# Side-chain recognition between a minibinder and phosphopantetheine adenylyltransferase

The target is phosphopantetheine adenylyltransferase from Mollicutes.

Target sequence: MKIAIYPGSFDPFHQGHLNVVRKASLLFDRLYIVVSRNINKTTSFKLDSRVRLITEVTKDIKNVEVIRNDDKLTTDIAKLVDAKYIIRGLRNKNDFDYELAYYDGFKSLDPNIEVIYFISSSQTRALSSSTIKEIEFFKKD

Starting minibinder sequence: NKLKRIKAIVKKIEKLLKDLLKVPPDNTIEFLDLYTALHLSGKEFHKVALEGDEELKDFANNYFDKVDEEGDKIIDKFKKASEEYKKKLQQ

A model of the two together, with the target as the first chain:
Amino acid sequence: MKIAIYPGSFDPFHQGHLNVVRKASLLFDRLYIVVSRNINKTTSFKLDSRVRLITEVTKDIKNVEVIRNDDKLTTDIAKLVDAKYIIRGLRNKNDFDYELAYYDGFKSLDPNIEVIYFISSSQTRALSSSTIKEIEFFKKD
Amino acid sequence: NKLKRIKAIVKKIEKLLKDLLKVPPDNTIEFLDLYTALHLSGKEFHKVALEGDEELKDFANNYFDKVDEEGDKIIDKFKKASEEYKKKLQQ
């Protein structure tokens, strides 16, 4: 049984994240979206609110489940759900260098875990509110 | 200056809250996109408020609590509408 986790603060969860969930759900028997507290960033909404949103927008994907993570390491969550795979998204080349260091960190904590990367489409790379308004501005042309 | 920025963000948030209530129950993508924009606007609001004086911080705390509560209600309403829509399709 191939089980993966998709960890993040998801603050906010957006269509880029949903695209990764849809792709990963096709490759694994079970996918857990692990929603973590954002210790290093200001959060606009509570962890519970983010979990509820993600649950609602993924409810029709049959092999996807959402887990609230208040204070555990990503690798500890993976062990709890017997996941051998961590899913990550890549938006651009600047993310790649960061993600290589992140990969090294995961392998040092659990050498048997594998990290799988999905590349976000160009339409989802710019999901800030200002980016959404720029897209609408160009449509007026 | 800071008050003008906050006022503009509040207008954006209030419009987003209204638009979220109008999303059709079968349009999960539109709902997500608008809720994402609400979250980003809330983070922008918080960032500006943290740079402000105590009066601005007090206003922001009260307003943010209200936005948080309204967001939760919107998710609940969308969930209920989606469930009702699916029941009609099963007839």
């Amino acid at each position: 049984m191939k089980i993966a986790i998709y960890p993040g603060s998801f603050d906010p969860f957006h269509q880029g994240h949903l695209n990764v969930v849809r792709k990963a759900s096709l490759l694994f028997d079970r996918l857990y979206i692990v929603v973590s507290r954002n210790i290093n960033k200001t959060t606009s909404f509570k962890l519970d609110s983010r979990v509820r949103l993600i649950t609602e927008v993924t409810k029709d994907i049959k092999n996807v489940e959402v887990i609230r993570n208040d204070d555990k390491l990503t690798t500890d969550i993976a062990k709890l759900v017997d996941a051998k795979y961590i899913i990550r998204g890549l938006r651009n080349k600047n993310d790649f260098d960061y993600e290589l260091a992140y990969y090294d960190g995961f392998k040092s904590l659990d050498p048997n875990i594998e990290v799988i990367y999905f590349i976000s489409s160009s339409q989802t790379r710019a999901l800030s509110s200002s980016t959404i308004k720029e897209i609408e501005f160009f449509k007026k042309d | 200056n800071k008050l003008k920025r906050i006022k503009a963000i509040v207008k954006k948030i209030e419009k987003l809250l209204k638009d979220l209530l109008k999303v059709p129950p079968d349009n999960t993508i539109e709902f997500l996109d608008l809720y994402t924009a609400l979250h980003l606007s809330g983070k922008e609001f918080h960032k500006v408020a943290l740079e402000g004086d105590e009066e601005l911080k007090d206003f922001a705390n009260n307003y943010f609590d209200k936005v948080d509560e309204e967001g939760d209600k919107i998710i609940d309403k969308f969930k209920k509408a989606s469930e009702e829509y699916k029941k009609k399709l099963q007839q």

All structures and effects on binding described here are a prediction model's estimates, plausible perhaps, but not measured.

## Helices 2 and 3 of the binder

The first variant, K43R in helix 2, is predicted to be tolerated, with no real change in binding. The binder's Lys43 lies against Asp11 in a target loop and forms a salt bridge with it. Arginine keeps the bridge and adds a hydrogen bond to that residue's backbone, while binder Tyr35 gains contact with target Phe45. Either positive side chain seems to serve, and the starting design remains the parent, on which further mutations are made.

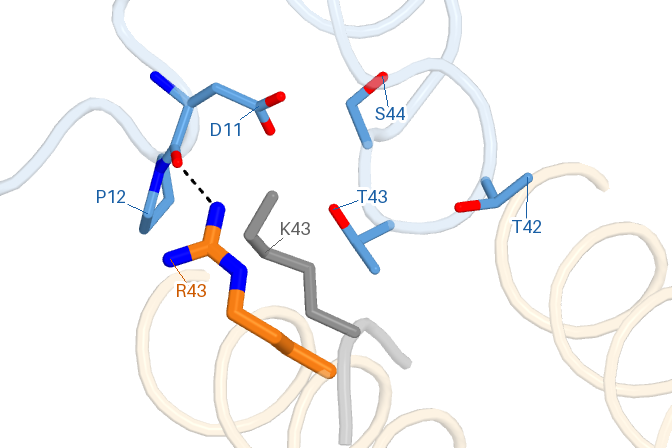
K43R beside target Asp11 and Pro12, with the old side chain in gray, the new one in orange and target residues in blue. Each close-up shows one of several predicted models, with close polar atoms joined by dashes; some don't hold up in repeat predictions, and the text doesn't count them.

The helix 3 combination of I75Q, F78I and K86R is predicted to be severely damaging. In the parent, Ile75 rests on target Arg52 and Leu53, Phe78 lies against target Glu56, and Lys86 pairs with target Asp60. The model cannot place the variant reliably, so its contacts are unknown. Losing nonpolar surface at positions 75 and 78 is a plausible cause, but the three mutations cannot be judged separately.

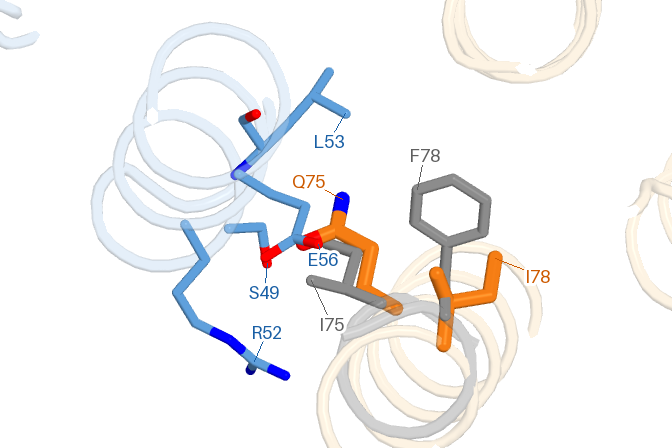
I75Q and F78I with target Arg52, Leu53 and Glu56.

A variant carrying D68Y, D76H and K86Y, also in helix 3, is predicted to bind more weakly. Tyrosine at 68 keeps the contact with target Phe45 but loses Lys46. Histidine at 76 touches target Arg52 without the former salt bridge, and tyrosine at 86 gives up the bridge to target Asp60. The lost charge pairs may outweigh the packing gained in helix 2, though no single mutation can be blamed.

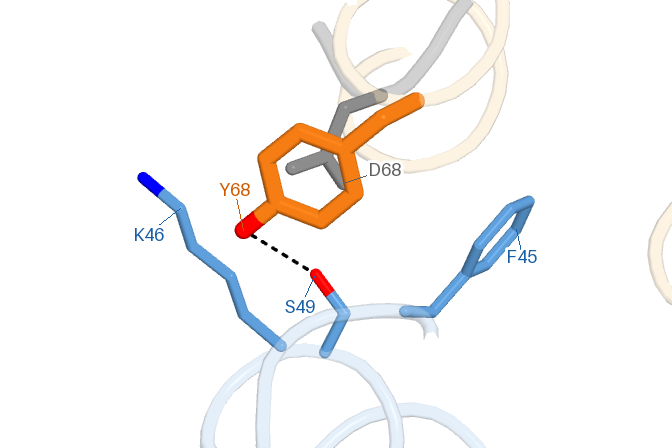
D68Y with target Phe45, Lys46 and Ser49.

In helix 2, K43L is computed to be strongly unfavorable, and no dependable arrangement of the complex emerges. Leucine offers an aliphatic chain but cannot form a salt bridge with target Asp11. Since arginine is tolerated here, positive charge is probably what this position contributes.

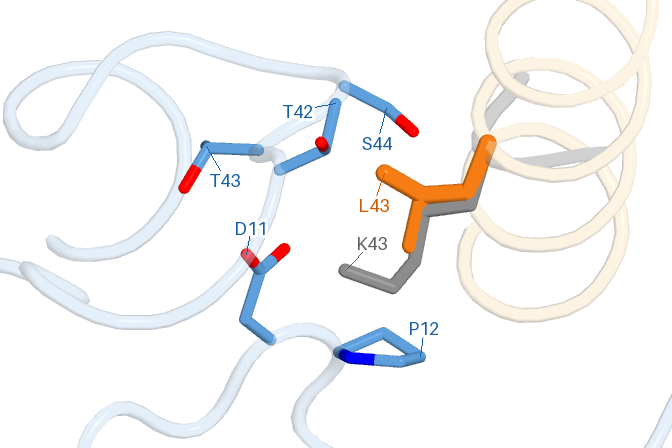
K43L laid onto the parent's pose, near target Asp11 and Pro12.

With L32S, further along the same helix, the design is far less likely to bind, by the model. The binder's Leu32 nestles among target Phe13, His14, Leu18 and Val57, a largely nonpolar group. The variant has no trustworthy pose, but a small, polar serine would presumably leave that surface poorly covered.

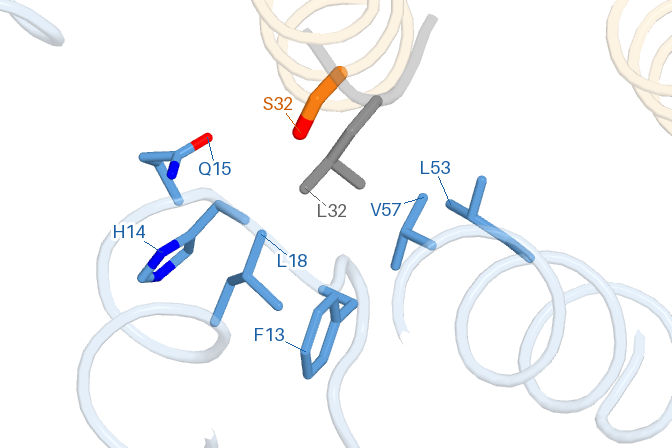
L32S among target Phe13, His14, Leu18 and Val57.

## The patch around target Glu56 and Asp60, and the binder's periphery

The helix 3 mutation S82R is predicted to be advantageous. The binder's Ser82 makes a hydrogen bond to target Lys59, whereas arginine forms salt bridges with both Glu56 and Asp60 of the target. Its length and broad, positive guanidinium group appear well suited to spanning the carboxylates. Binder Lys86 also ceases to crowd the like-charged target Lys59, although binder His46 loses contact with target Thr42. This variant becomes the parent.

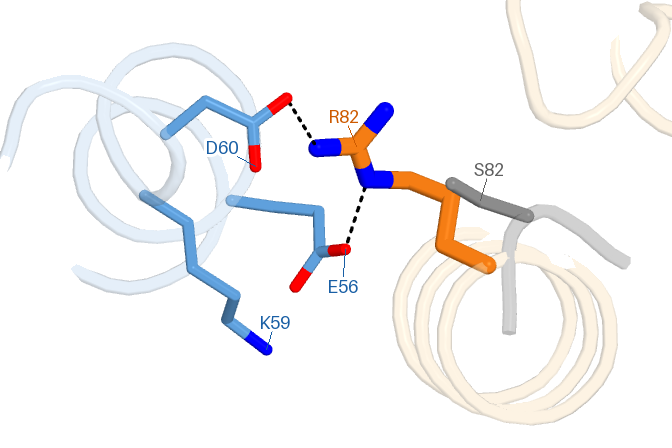
S82R with target Glu56, Lys59 and Asp60.

R5E, a charge reversal in helix 1, is computed to be unfavorable. Neither arginine nor glutamate holds a steady contact with the target, so the interface contacts do not explain the result.

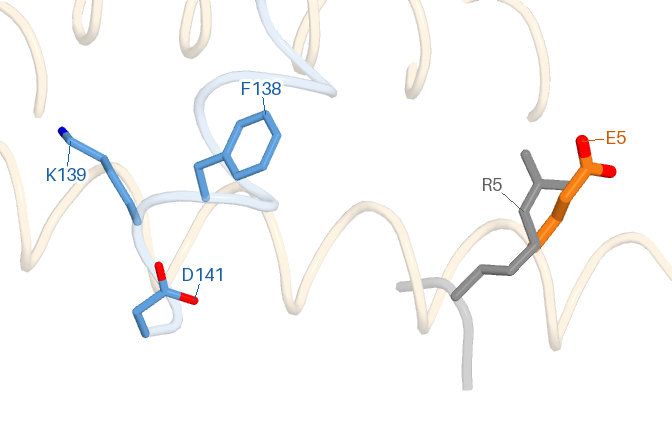
R5E with target Phe138, Lys139 and Asp141.

The R82L variant is predicted to bind much more weakly than the parent. Leucine cannot form the salt bridges to target Glu56 and Asp60, and the model no longer settles on a binding mode. Serine, arginine and leucine together suggest that this charged patch accepts a polar partner, prefers a positive one and is poorly served by a hydrocarbon.

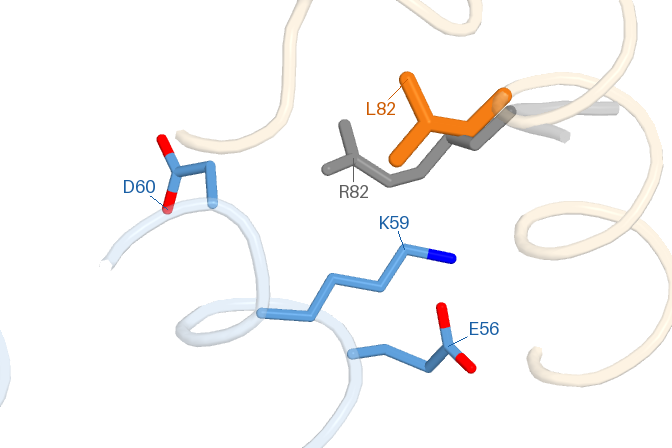
R82L with target Glu56, Lys59 and Asp60.

One helical turn away, K79N is predicted to be highly damaging in this parent. The binder's Lys79 lies along target Glu56, and asparagine is shorter and uncharged. With no reliable structure for the variant, however, the reason for so large an effect is uncertain.

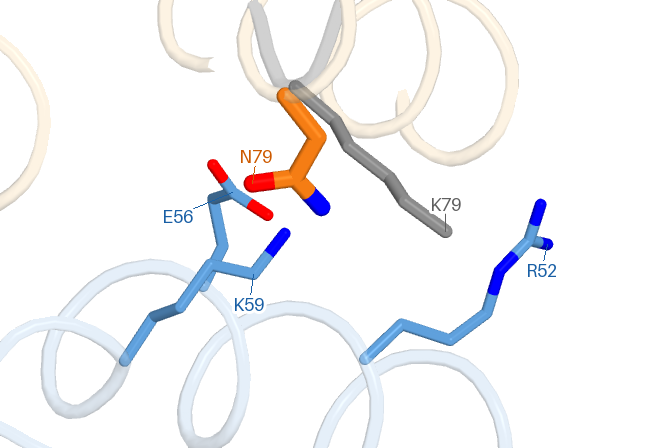
K79N laid onto the parent's pose, with target Arg52, Glu56 and Lys59.

## The nonpolar site at helix 2, and the binder's amino terminus

L32M is computed to be very unfavorable. The parent's Leu32 touches target Phe13, His14, Gln15, Leu18 and Val57, while the methionine variant cannot be positioned with confidence. Methionine is nonpolar too, but unbranched and more flexible, so the site seems to depend on leucine's shape as well as its hydrophobicity.

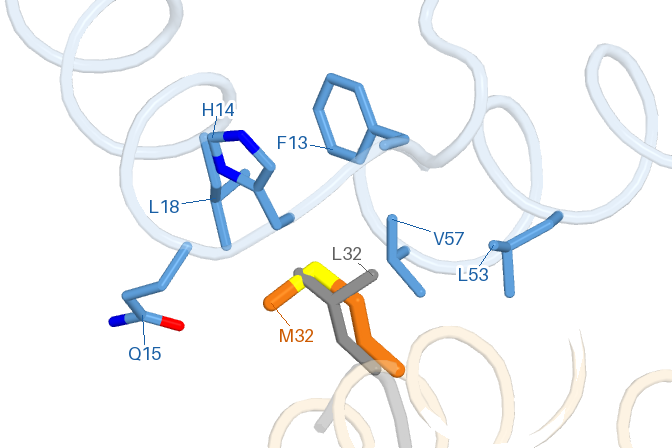
L32M among target Phe13, His14, Gln15, Leu18 and Val57.

At the binder's amino terminus, N1V makes binding less likely, by the model. This loop residue has no lasting contact with the target before or after the mutation, which leaves the decline unexplained.

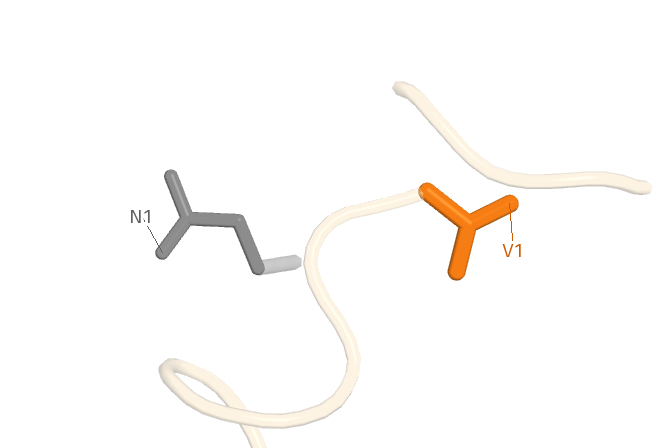
N1V, with the parent laid onto the new pose and no target residue near enough to draw.

## Helix 3 against the target helix

The D72V variant is predicted to bind more tightly. In the parent, Asp72 forms a hydrogen bond with target Ser49 and a salt bridge with target Arg52. Valine gives up both bonds and simply packs against the same residues. A carboxylate is costly to strip of water, and its polar bonds here may not repay that cost. D72V joins S82R in the parent.

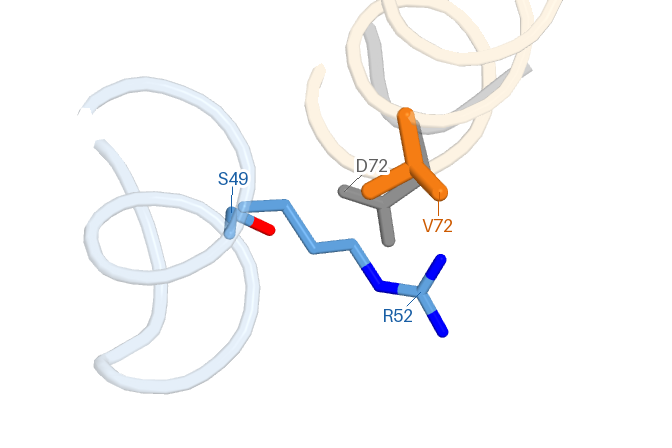
D72V against target Ser49 and Arg52.

K79N, now made alongside Val72, is predicted to be tolerated, with binding essentially unchanged. Asparagine keeps the contact with target Glu56 and adds a hydrogen bond to target Lys59, while binder Phe64 loses touch with target Thr43. The parents in the two K79N tests differ only at position 72, so valine may steady the interface enough to absorb the change. A mutation's effect in one background need not hold in another. The parent keeps Lys79.

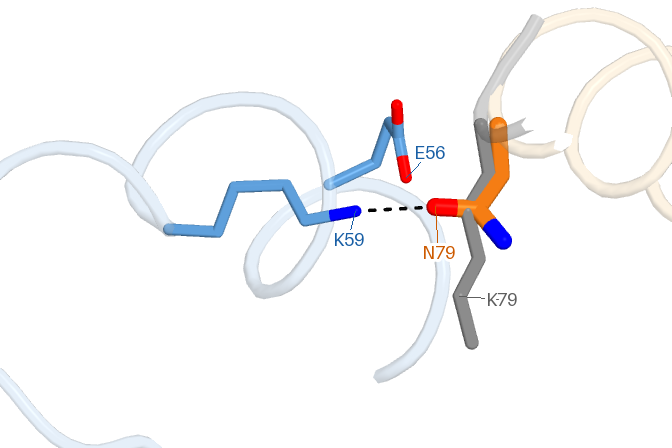
K79N with target Glu56 and Lys59.

## The target loops around Pro12 and Phe45

In helix 2, H39M is predicted to be strongly damaging. The binder's His39 fits against target Asp11, Pro12, Phe45 and Arg50, and makes a hydrogen bond to the aspartate. Methionine retains the other neighbors but loses Asp11 entirely, and a new contact between binder Leu32 and target Leu53 does not compensate. Filling the space appears insufficient without the polar link that the imidazole ring provides.

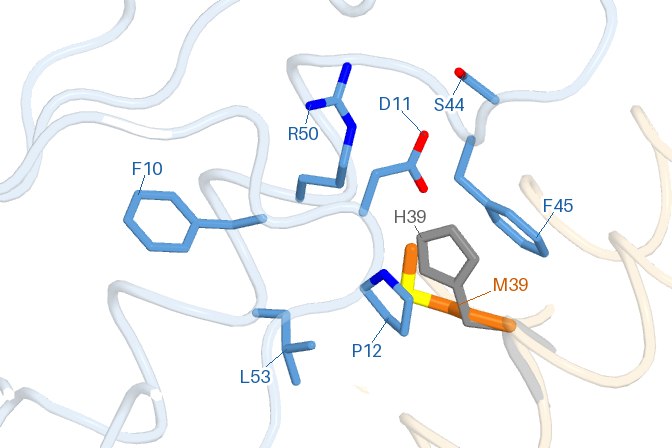
H39M among target Asp11, Pro12, Phe45 and Arg50.

The L32Q variant is much less likely to bind, by the model. Glutamine forms hydrogen bonds to target Gln15 and to the backbone of target Phe13 and His14. It still touches target Val57, but no longer packs against Phe13 or Leu18. As with serine and methionine, the likely problem is the loss of leucine's close nonpolar fit, which added hydrogen bonds do not replace.

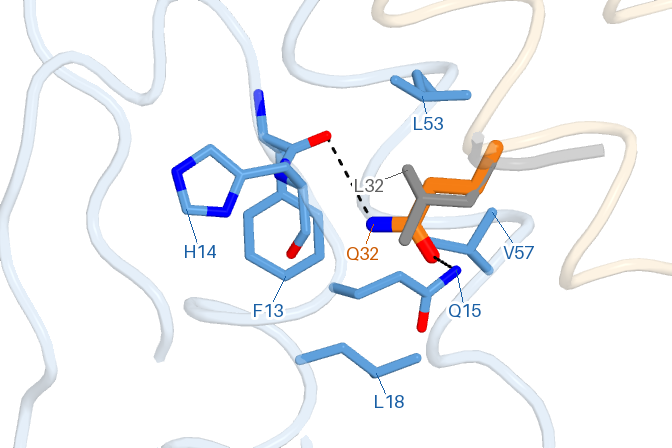
L32Q among target Phe13, His14, Gln15, Leu18 and Val57.

Together, T28D and H39T in helix 2 and D68E in helix 3 are computed to be highly unfavorable. The parent's Thr28 rests on target Val57, its His39 bonds to target Asp11, and its Asp68 bonds to target Ser49 and the Lys46 backbone. The variant yields no credible pose. A charge beside the nonpolar valine, the missing histidine ring or the longer acid could each contribute.

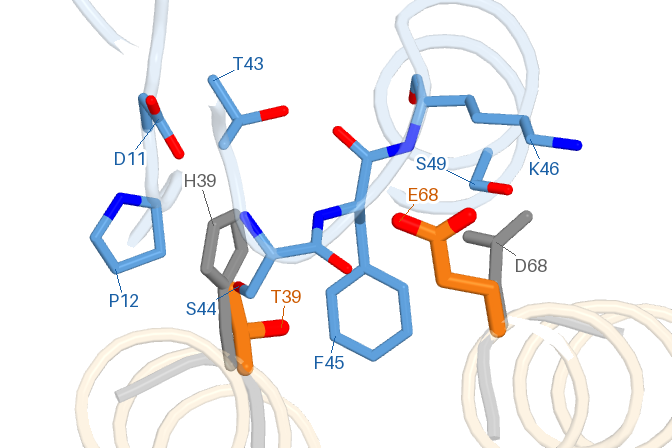
H39T and D68E laid onto the parent's pose, with target Asp11, Pro12, Phe45, Lys46 and Ser49.

The combination of N27A in a loop, D33N in helix 2 and F64V in helix 3 is predicted to be advantageous. Position 27 has no steady target contact in either form. The binder's Asp33 makes a hydrogen bond to target Gln15, which asparagine only grazes. Its Phe64 spreads over target Thr43, Ser44 and Phe45, whereas valine touches Phe45 alone, and binder Asp68 stops packing against target Lys46. These sparser contacts do not account for the gain, and no one mutation can take the credit. All three pass into the parent.

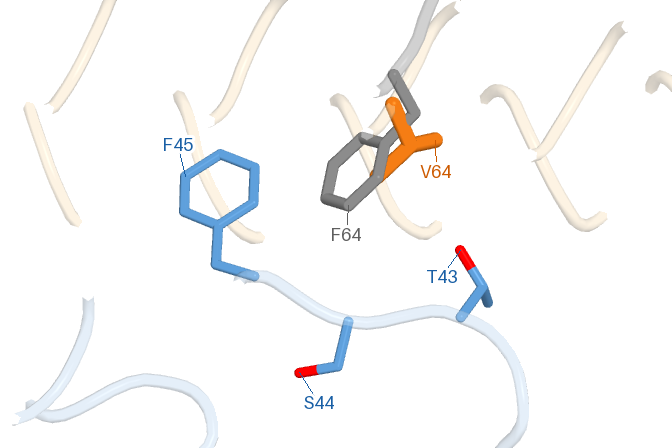
F64V with target Thr43, Ser44 and Phe45, the parent laid onto the new pose.

A37H in helix 2 is computed to be neutral. Neither side chain engages the target consistently, which may be why the larger one is accommodated. A hydrogen bond appears between binder His46 and target Thr43 without evident benefit, and the parent retains Ala37.

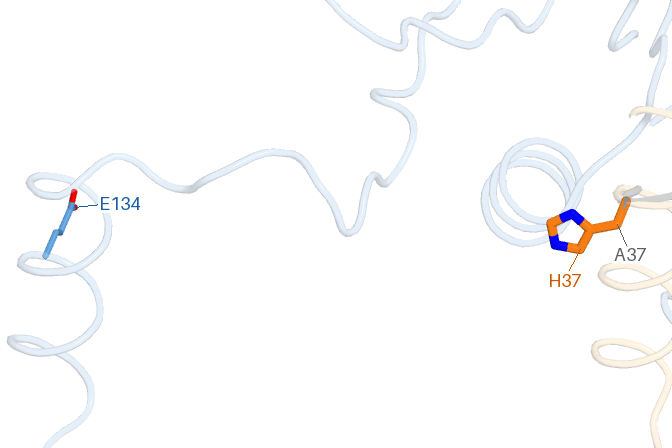
A37H with target Glu134.

A variant combining H39T, H46K and D68E is predicted to bind far more weakly. Threonine at 39 still touches target Pro12 and Phe45 and gains a backbone hydrogen bond to target Ser44, but loses Asp11 and Arg50. Lysine at binder position 46 only brushes target Thr42, Thr43 and Ser44, where histidine rested on Thr43. Glutamate at 68 preserves the aspartate's hydrogen bonds, while binder Val67 loses target Phe45. The broken link to Asp11 echoes H39M and is a reasonable suspect, although this variant does not isolate it.

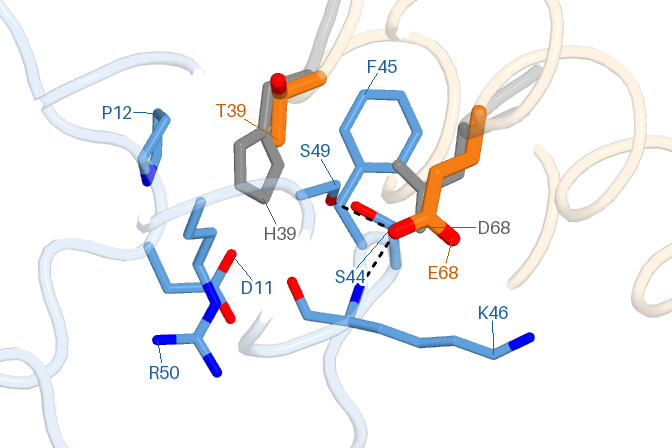
H39T and D68E with target Asp11, Pro12, Phe45, Lys46, Ser49 and Arg50.

## The interface as a whole

The best design carries N27A, D33N, F64V, D72V and S82R. It is predicted to bind much more tightly than the starting design, and its interface is modelled with confidence.

Final sequence: NKLKRIKAIVKKIEKLLKDLLKVPPDATIEFLNLYTALHLSGKEFHKVALEGDEELKDFANNYVDKVDEEGVKIIDKFKKAREEYKKKLQQ

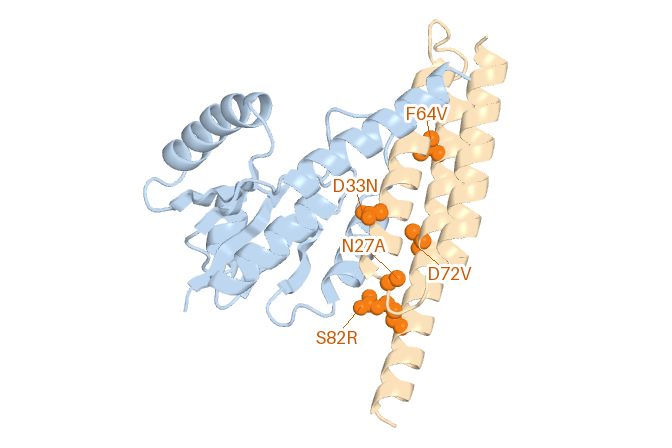
The whole final complex, with the target in pale blue, the binder in pale orange and side chains that differ from the start as orange spheres.

On binder helix 2, the predictions favor leucine at 32 for the nonpolar site around target Phe13, Leu18 and Val57. They also favor addressing target Asp11 with both a hydrogen-bonding histidine at 39 and a lysine or arginine at 43.

On helix 3, they favor valine over aspartate at 72, against target Ser49 and Arg52, and arginine at 82 to span target Glu56 and Asp60. Lysine is the safer choice at 79, since asparagine is tolerated only in the design with Val72. The best model also covers target Phe45 with binder Tyr35, Leu38, Val64 and Val67, sets binder Ile75 on target Leu53, and pairs binder Asp76 and Lys86 with target Arg52 and Asp60, though none of these positions is tested alone.

The predictions disfavor replacing the binder's Leu32, even with methionine, giving up its links to target Asp11, or putting leucine in place of the positive residues at 43 and 82. They also counsel care away from the interface, where mutations at binder positions 1 and 5 carry a computed cost.